Fitting a nanobody to a nucleotide-handling enzyme

The site on this target, the probable nicotinate-nucleotide adenylyltransferase of Endomicrobium trichonymphae, posed a problem of mixed chemistry. Hydrophobic side chains and glycine-rich backbone lay among acidic and basic groups, and a binder had to cover them while compensating for the water stripped from each polar atom.

Target sequence: MHKVAIFGGSFDPVHKSHIQIAKLAFKSLDLKKMIFVIAYTPPHKTKQYAYIEDRISMLKLATGNMQKTEISLYEAQKLETVYSYQTLDYFNSLYPEDEIYMVIGSDSLLDLPIWNNIDYMAGRYKFIVAKRHGFDEVNKNVKYLDRCVFIDKETEDISSTEIRRLVKEDYKKAVSMLNKKVYNYIIQNGLYK

Starting nanobody: QVQLQESGGGLVQAGGSLRLSCAASGSITSGYAMGWYRQAPGKEREFVAAIEYKGNADYADSVKGRFTISRDNAKNTVYLQMNSLKPEDTAVYYCAVENVLTDLISYWGQGTQVTVSS

The two are predicted to dock like this:
Amino acid sequence: MHKVAIFGGSFDPVHKSHIQIAKLAFKSLDLKKMIFVIAYTPPHKTKQYAYIEDRISMLKLATGNMQKTEISLYEAQKLETVYSYQTLDYFNSLYPEDEIYMVIGSDSLLDLPIWNNIDYMAGRYKFIVAKRHGFDEVNKNVKYLDRCVFIDKETEDISSTEIRRLVKEDYKKAVSMLNKKVYNYIIQNGLYK
Amino acid sequence: QVQLQESGGGLVQAGGSLRLSCAASGSITSGYAMGWYRQAPGKEREFVAAIEYKGNADYADSVKGRFTISRDNAKNTVYLQMNSLKPEDTAVYYCAVENVLTDLISYWGQGTQVTVSS
Repeated sequence: MHKVAIFGGSFDPVHKSHIQIAKLAFKSLDLKKMIFVIAYTPPHKTKQYAYIEDRISMLKLATGNMQKTEISLYEAQKLETVYSYQTLDYFNSLYPEDEIYMVIGSDSLLDLPIWNNIDYMAGRYKFIVAKRHGFDEVNKNVKYLDRCVFIDKETEDISSTEIRRLVKEDYKKAVSMLNKKVYNYIIQNGLYK
Repeated sequence: QVQLQESGGGLVQAGGSLRLSCAASGSITSGYAMGWYRQAPGKEREFVAAIEYKGNADYADSVKGRFTISRDNAKNTVYLQMNSLKPEDTAVYYCAVENVLTDLISYWGQGTQVTVSS
């Protein structure tokens, strides 16, 4: 029995904190595989600013030197909202002999008991909890803590929203938050202007 | 589990202002951004603005300079101050809560109608 982690997101763009979380999860849990599940969102419907093709390309660039990683278009190919339990069930069907983990941030732990479908998900899957900067307290009253595996080291408090703003306003600062190849891709393709 | 309740919509003349509010029924921690989306009749839903716990805000180009988003973390409430309203701003405005790590929308509100008359 091996461990497979699912890391969902828009990755618009993928940044250093995403990659740091992935690397720490590999080290902490000895993962067989991490699957980055890229969300589909038409540019005019959400705050997504890069087309899916560009987001796929940037994610490939950021993960290209990482062993045991995969990018899934499962959610992107649906062209509609896909709930997390649906995505986890799909990958459970592909890896029926493996433990399935969902990556979440520690800053989401206080909300865990009020998540839609949490009893179903926590009964079937586990969570890898990445410690986000500035969030040190674990709510001891959260009933799903026995389903969580915590990463010991803090990760940087970087957001794609901050990067998208900074590319317009202070590009040098935005660069410090990105993998170098991703930064070059953004420049070369004129993204987030 | 988290419910979002919008208020402040209504009818306003072009050039006027409205202030939308959205209160969350549960605690919205620093791992979540709060924001606004809108959907005009016959059109797809589009992003308007979002604000992170720390105050980092992002705006759609069509509203930049006219709309201001703000957030009261103690009240789990986000506000959208809409100035210099235009008929093309007419839409149902939806509050949204988004996971900052994944950029995925976790919760949607029911929506509030904003109508801008010429």

All structures and binding outcomes here were computed, and none was measured. Numbering runs sequentially along each chain and follows no antibody convention. Each round altered the best design so far, called the reference.

1. The substitutions were Y32K and T102I. Binder Tyr32, in CDR1, had touched target Ser108 and Asp111 and hydrogen-bonded to Trp115, while binder Thr102, in CDR3, had met target Gly9 and the Ser10 backbone. Predicted binding went up, and the variant became the reference. Lys32 formed a salt bridge with target Asp111 and bonded to the Asp107 backbone, while Ile102 added contact with target Gly8. Either charge pairing or fuller packing could have helped.

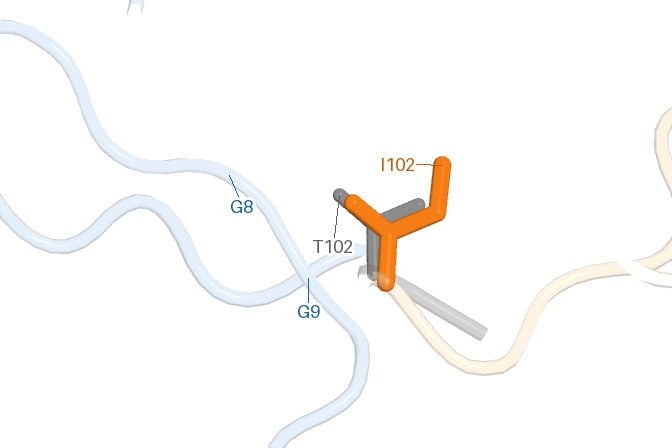
T102I beside target Gly8 and Gly9, with the old side chain gray, the new one orange and target residues blue. In every panel, a dashed line is a polar contact in that particular model; some don't hold up in repeat predictions, and the text doesn't count them.

2. This round combined A57Q, L104V and Y107L. Binder Ala57 had grazed target Arg165, binder Leu104 had rested on target Ala39, and binder Tyr107 had lain against target Ile114 while hydrogen-bonding to Asp111. According to the prediction, the variant held the target less well. Gln57 remained peripheral, Val104 lost steady contact, and Leu107 only brushed Ile114. The shorter CDR3 side chains probably gave up useful packing, along with the tyrosine's hydrogen bond.

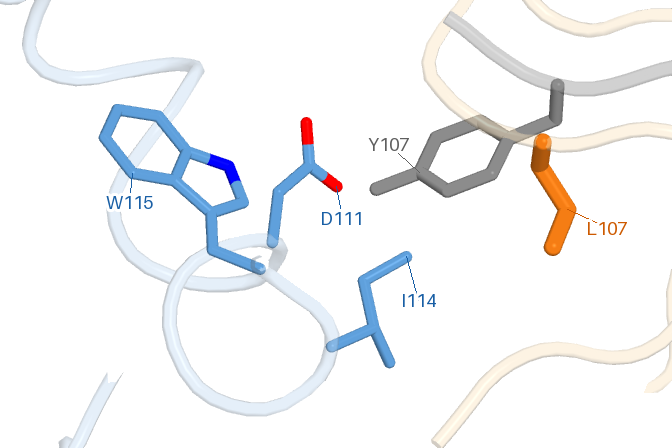
Y107L with target Asp111, Ile114 and Trp115.

3. L101Y, I105V and Y107D all fell in CDR3. Binder Leu101 had nestled against target Phe7 and Ile104, its backbone bonded to His18. Binder Ile105 had skimmed target His44, and binder Tyr107 had engaged target Asp111 and Ile114. The variant was predicted to associate far less readily than the reference. It could not be placed reliably, so its contacts were unknown. Crowding by Tyr101 or repulsion between binder Asp107 and target Asp111 was plausible.

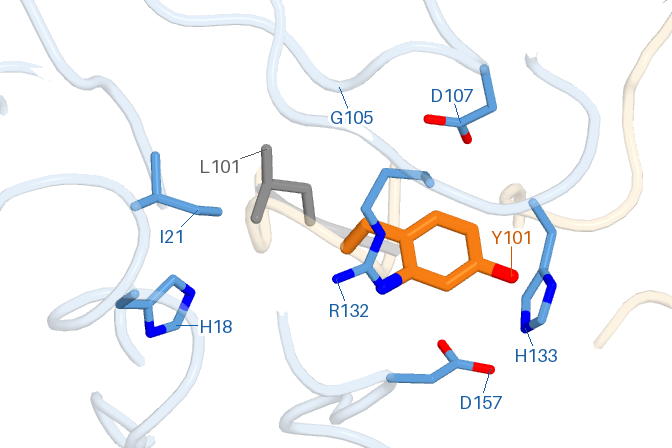
L101Y among target residues including His18, Ile21, Gly105 and Arg132.

4. E52D and D58E changed the lengths of two CDR2 acids. Binder Glu52 had sat near the like charge of target Glu162, and binder Asp58 against target Arg165. The computed verdict was favorable, and both were kept. Asp52 had no lasting contact, Glu58 lightly touched target Gln48, Thr161 and Arg164, and binder Tyr53 gained a hydrogen bond to target Asp157. Shortening residue 52 may have eased repulsion, although it neared Glu162 again in later models.

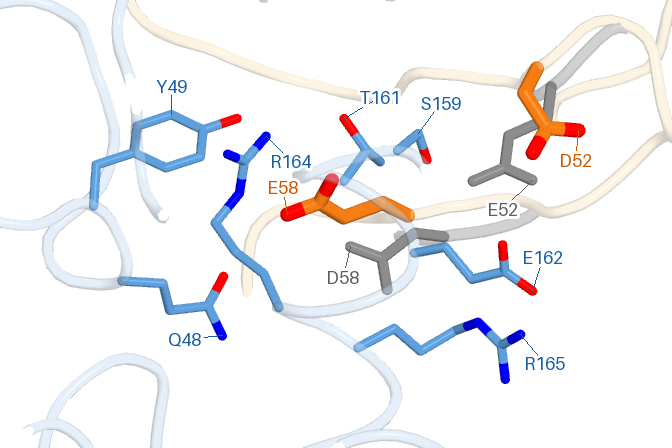
D58E and E52D with target Gln48, Thr161, Glu162, Arg164 and Arg165.

5. L101T and Y107T put threonines into CDR3. In this reference, binder Leu101 had contacted target Phe7, Ile21, Ile104 and His18, while binder Tyr107 had met target Asp111 and Ile114. The variant was expected to bind far worse. No trustworthy arrangement of the complex emerged. Threonine, being small and polar, probably could not replace the hydrophobic surface of one or both residues.

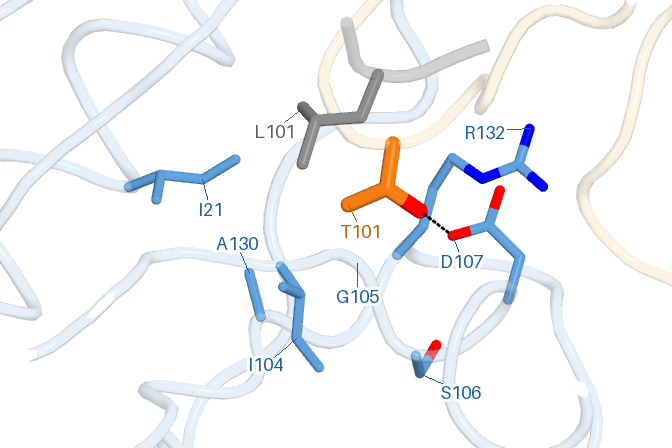
L101T near target Ile21, Ile104 and Gly105.

6. L101I came with D103S. Binder Leu101 had occupied the same hydrophobic pocket, and binder Asp103 had paired with target Arg164, lying near Asp12 and bonding through its backbone to Ser10. The modelled result was a large loss relative to the reference. Ile101 met target Gly105 and Arg132 instead of the pocket residues, and Ser103 merely grazed target Gly9. Branching close to the backbone may have spoiled the fit, but the missing salt bridge could also have mattered.

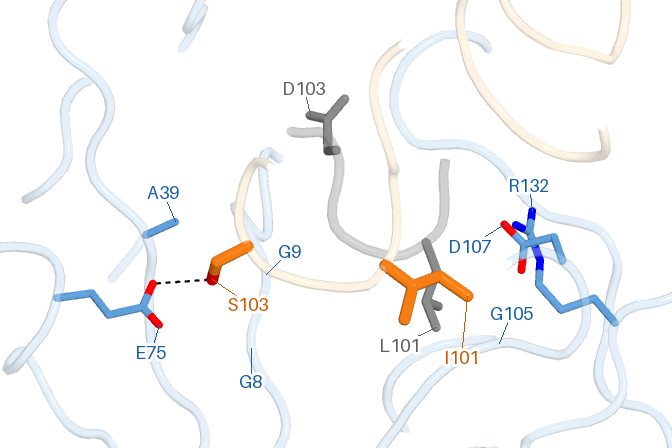
L101I and D103S with target Gly9, Gly105 and Arg132.

7. The substitutions were Y53F and D103P. Binder Tyr53 had leaned on target Phe135 and bonded to Asp157, while binder Asp103 had engaged target Ser10 and Arg164. Predicted binding fell steeply, leaving no dependable structure to inspect. Proline lacks both the charge and the amide hydrogen of aspartate and may have distorted the loop, though the lost tyrosine hydroxyl could have contributed.

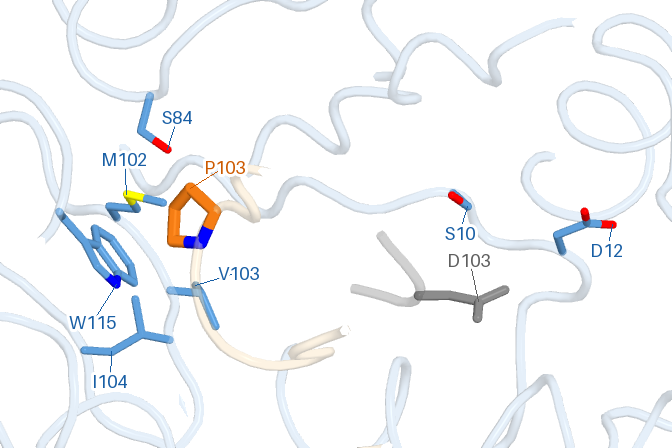
D103P laid onto the earlier design's pose, with target residues including Ser10 and Asp12.

8. S27Q and A33T altered CDR1. Binder Ser27 had scarcely reached target Leu110 and Asp111, and binder Ala33 had lacked a steady partner. According to the prediction, the pair made the binder better at holding the target, and both were carried forward. Gln27 hydrogen-bonded to the Leu110 backbone and lay against Asp111, while Thr33 brushed target Lys47. Glutamine's longer reach was a likely explanation, though it was not tested alone.

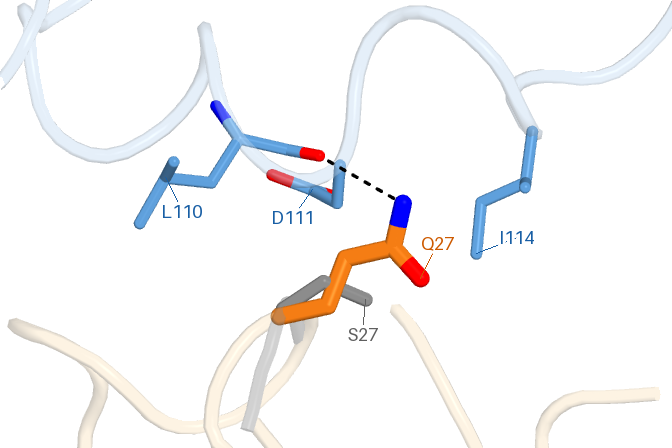
S27Q with target Leu110, Asp111 and Ile114.

9. I28K was paired with Y53F. Binder Ile28 had skimmed target Asp111 and Ile114, and binder Tyr53 had contacted target Phe135 and Asp157. The variant was predicted to associate less readily than the reference. Lys28 found no stable partner, Phe53 touched Asp157 without a hydrogen bond, and binder Leu101 lost contact with target Ile104. These small losses may have added up, with no salt bridge from the lysine to offset them.

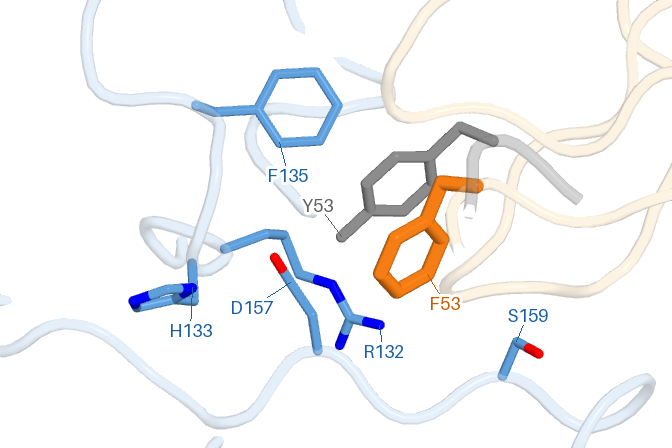
Y53F with target Arg132, Phe135 and Asp157.

10. This round made E98I, V100E and the reversion I102T. Binder Glu98 had paired with target Lys47, binder Val100 had touched target Arg132 and Ser159, and binder Ile102 had covered target Gly8 and Gly9. The computed verdict was favorable, and all three entered the reference. Ile98 made no steady contact, Thr102 kept the bonds to target Ser10, and Glu100 formed a salt bridge with Arg132. That pairing perhaps outweighed both the nearby negative charge of target Asp157 and the loss of binder Tyr53's bond to it.

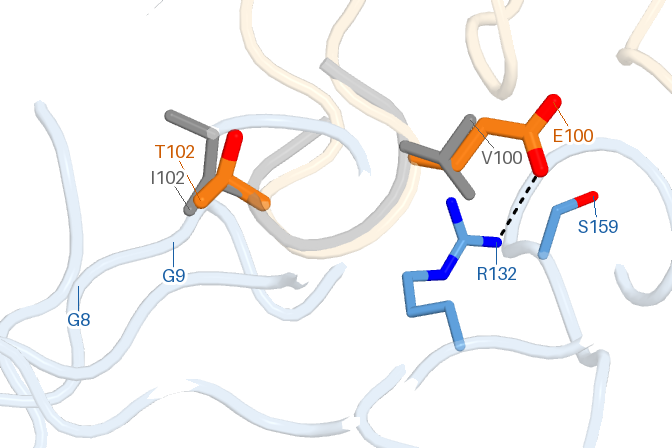
I102T and V100E with target Gly8, Gly9, Arg132 and Ser159.

11. E58L accompanied L101N. Binder Glu58 had by now bonded to target Tyr49, touched Thr161 and paired with Arg164, while binder Leu101 had rested on target Phe7 and Ile104. The variant was expected to bind much worse. Leu58 lay against target Gln48, Arg164 and Arg165 without a salt bridge, and Asn101 kept only the backbone bond to target His18. Each side chain seemed to have the opposite polarity to what its surroundings favored.

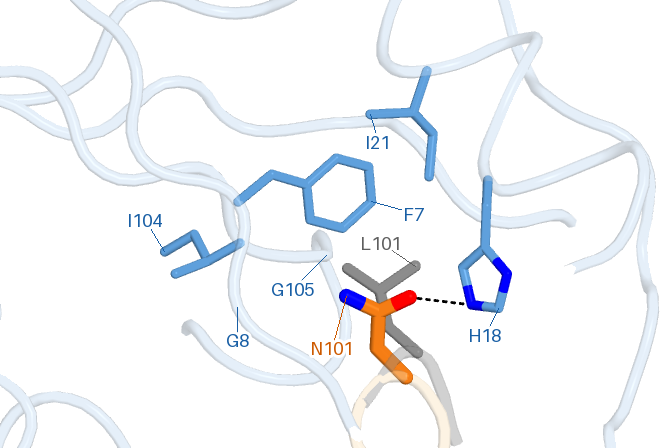
L101N with target Phe7, His18, Ile21 and Ile104.

12. L101V and T102N changed neighboring residues. Binder Leu101 had contacted target Phe7 and Ile104, and binder Thr102 had met target Gly9 and Ser10. The modelled result was a large loss against the reference. Val101 retained Phe7 but exchanged Ile104 for target Gly105 and Arg132, while Asn102 kept the backbone pairing with Ser10 but left Gly9. Valine's shift resembled isoleucine's, suggesting that shape mattered as well as hydrophobicity.

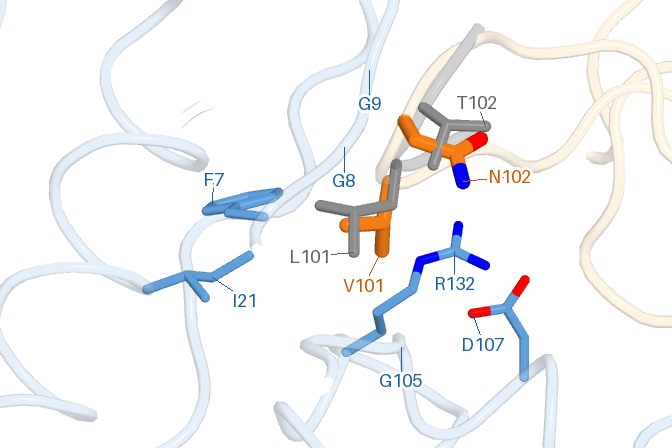
L101V and T102N with target Phe7, Gly9, Gly105 and Arg132.

13. K32Y and E100V restored two starting residues. Binder Lys32 had formed salt bridges with target Asp107 and Asp111, as binder Glu100 had with target Arg132. Predicted binding went down sharply. Tyr32 still hydrogen-bonded to Asp111 and the Asp107 backbone, and Val100 touched target Ser159, but binder Gln27 lost its contacts. Neutral side chains apparently could not make up for the charge pairs.

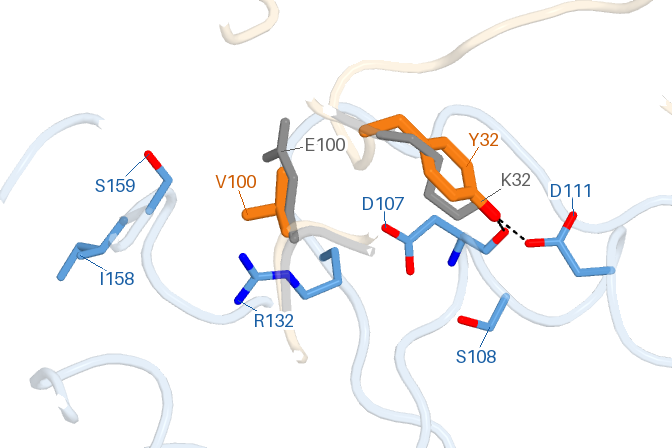
K32Y and E100V with target Asp107, Asp111, Arg132 and Ser159.

14. K32Y was next combined with E58D. Binder Lys32 had engaged target Asp107 and Asp111, and binder Glu58 had reached target Tyr49, Thr161 and Arg164. According to the prediction, this binder was far worse at holding the target. Tyr32 behaved as before, while Asp58 turned to target Gln48 and Arg165 and paired with Lys168. The substitution shared with round 13 pointed to the lysine's importance without isolating it.

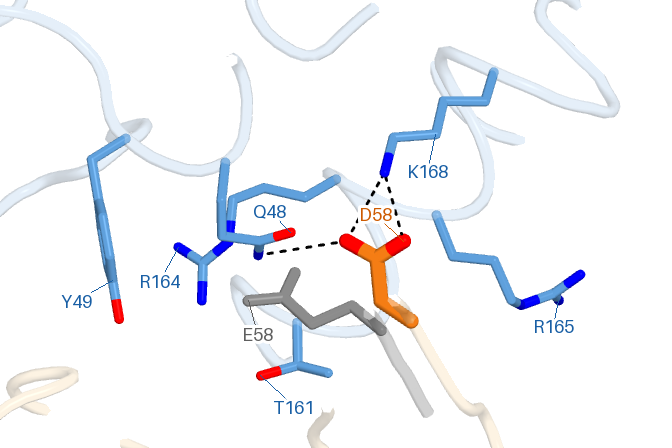
E58D with target Gln48, Tyr49, Arg164, Arg165 and Lys168.

15. The substitutions were E100R and L104A. Binder Glu100 had paired with target Arg132 near Asp157, and binder Leu104 had covered target Ala39. The variant was predicted to associate much less readily than the reference. Arg100 bridged to Asp157 but faced the like charge of Arg132, and Ala104 had no lasting contact. Arg132 may have been the more valuable partner, or shortening residue 104 may have been costly, as suspected in round 2.

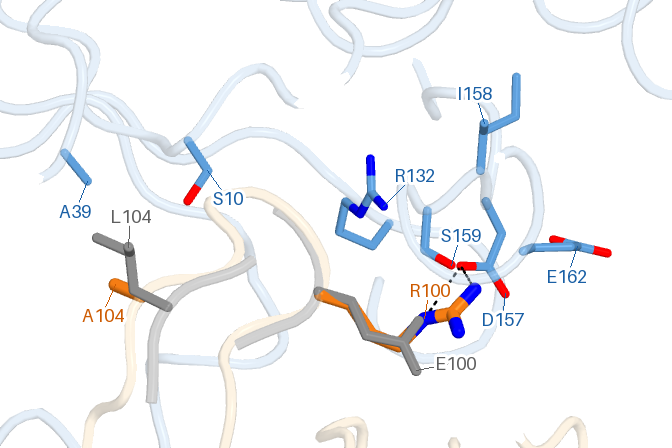
E100R and L104A with target Ala39, Arg132 and Asp157.

16. Q27W came with D52K. Binder Gln27 had bonded to the target's Leu110 backbone and touched Asp111, while binder Asp52 had bonded to target Ser159 near Glu162. The computed verdict was strongly unfavorable. Trp27 only grazed Asp111. Lys52 formed salt bridges with target Asp157 and Glu162, but the binder shifted and lost packing against target Phe135 and Tyr49. The new charge pairs apparently did not repay what was lost elsewhere.

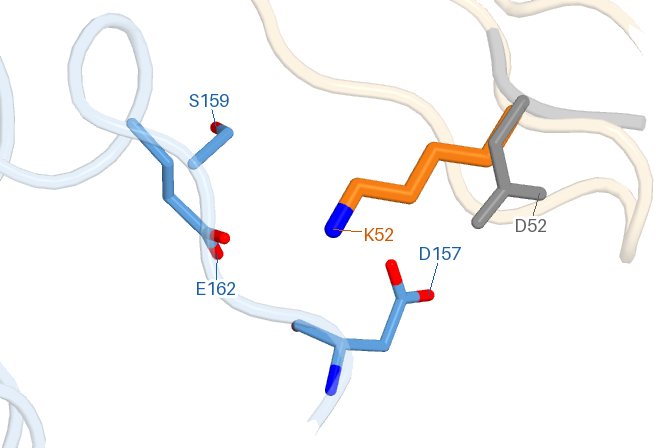
D52K with target Asp157, Ser159 and Glu162, the old binder laid onto the new pose.

The best design was the reference from round 10, predicted to bind far better than the start and modelled with a confident interface. It carried S27Q, Y32K, A33T, E52D, D58E, E98I and V100E.

Final sequence: QVQLQESGGGLVQAGGSLRLSCAASGQITSGKTMGWYRQAPGKEREFVAAIDYKGNAEYADSVKGRFTISRDNAKNTVYLQMNSLKPEDTAVYYCAVINELTDLISYWGQGTQVTVSS

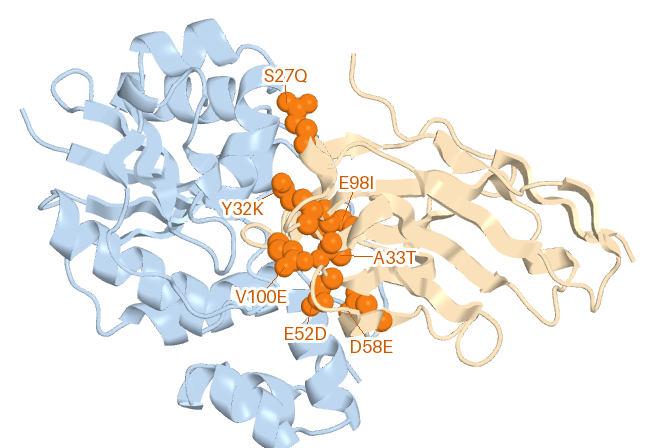
The final complex, with the target pale blue, the binder pale orange and side chains that differ from the start as orange spheres.

Because substitutions always came in groups, the preferences of single positions remained inferences. At the center, the predictions favored leucine at binder position 101, against target Phe7 and Ile104, and every variant that replaced it fared far worse. Beside it, threonine or isoleucine at 102 preserved backbone bonding to target Ser10. Binder Leu104 and Tyr107 supplied the bulk to reach target Ala39 and Ile114.

Around that center, the predictions favored complementary charges: binder Lys32 at target Asp107 and Asp111, binder Glu100 at target Arg132, and binder Glu58 and Asp103 at target Arg164. They also favored a glutamine at binder position 27, long enough to bond to the target backbone, and a short acid at 52. They disfavored designs with aromatic, polar or beta-branched residues at 101, smaller side chains at 104 and 107, serine or proline at 103, or reversed charges at 52 and 100, even where new salt bridges appeared.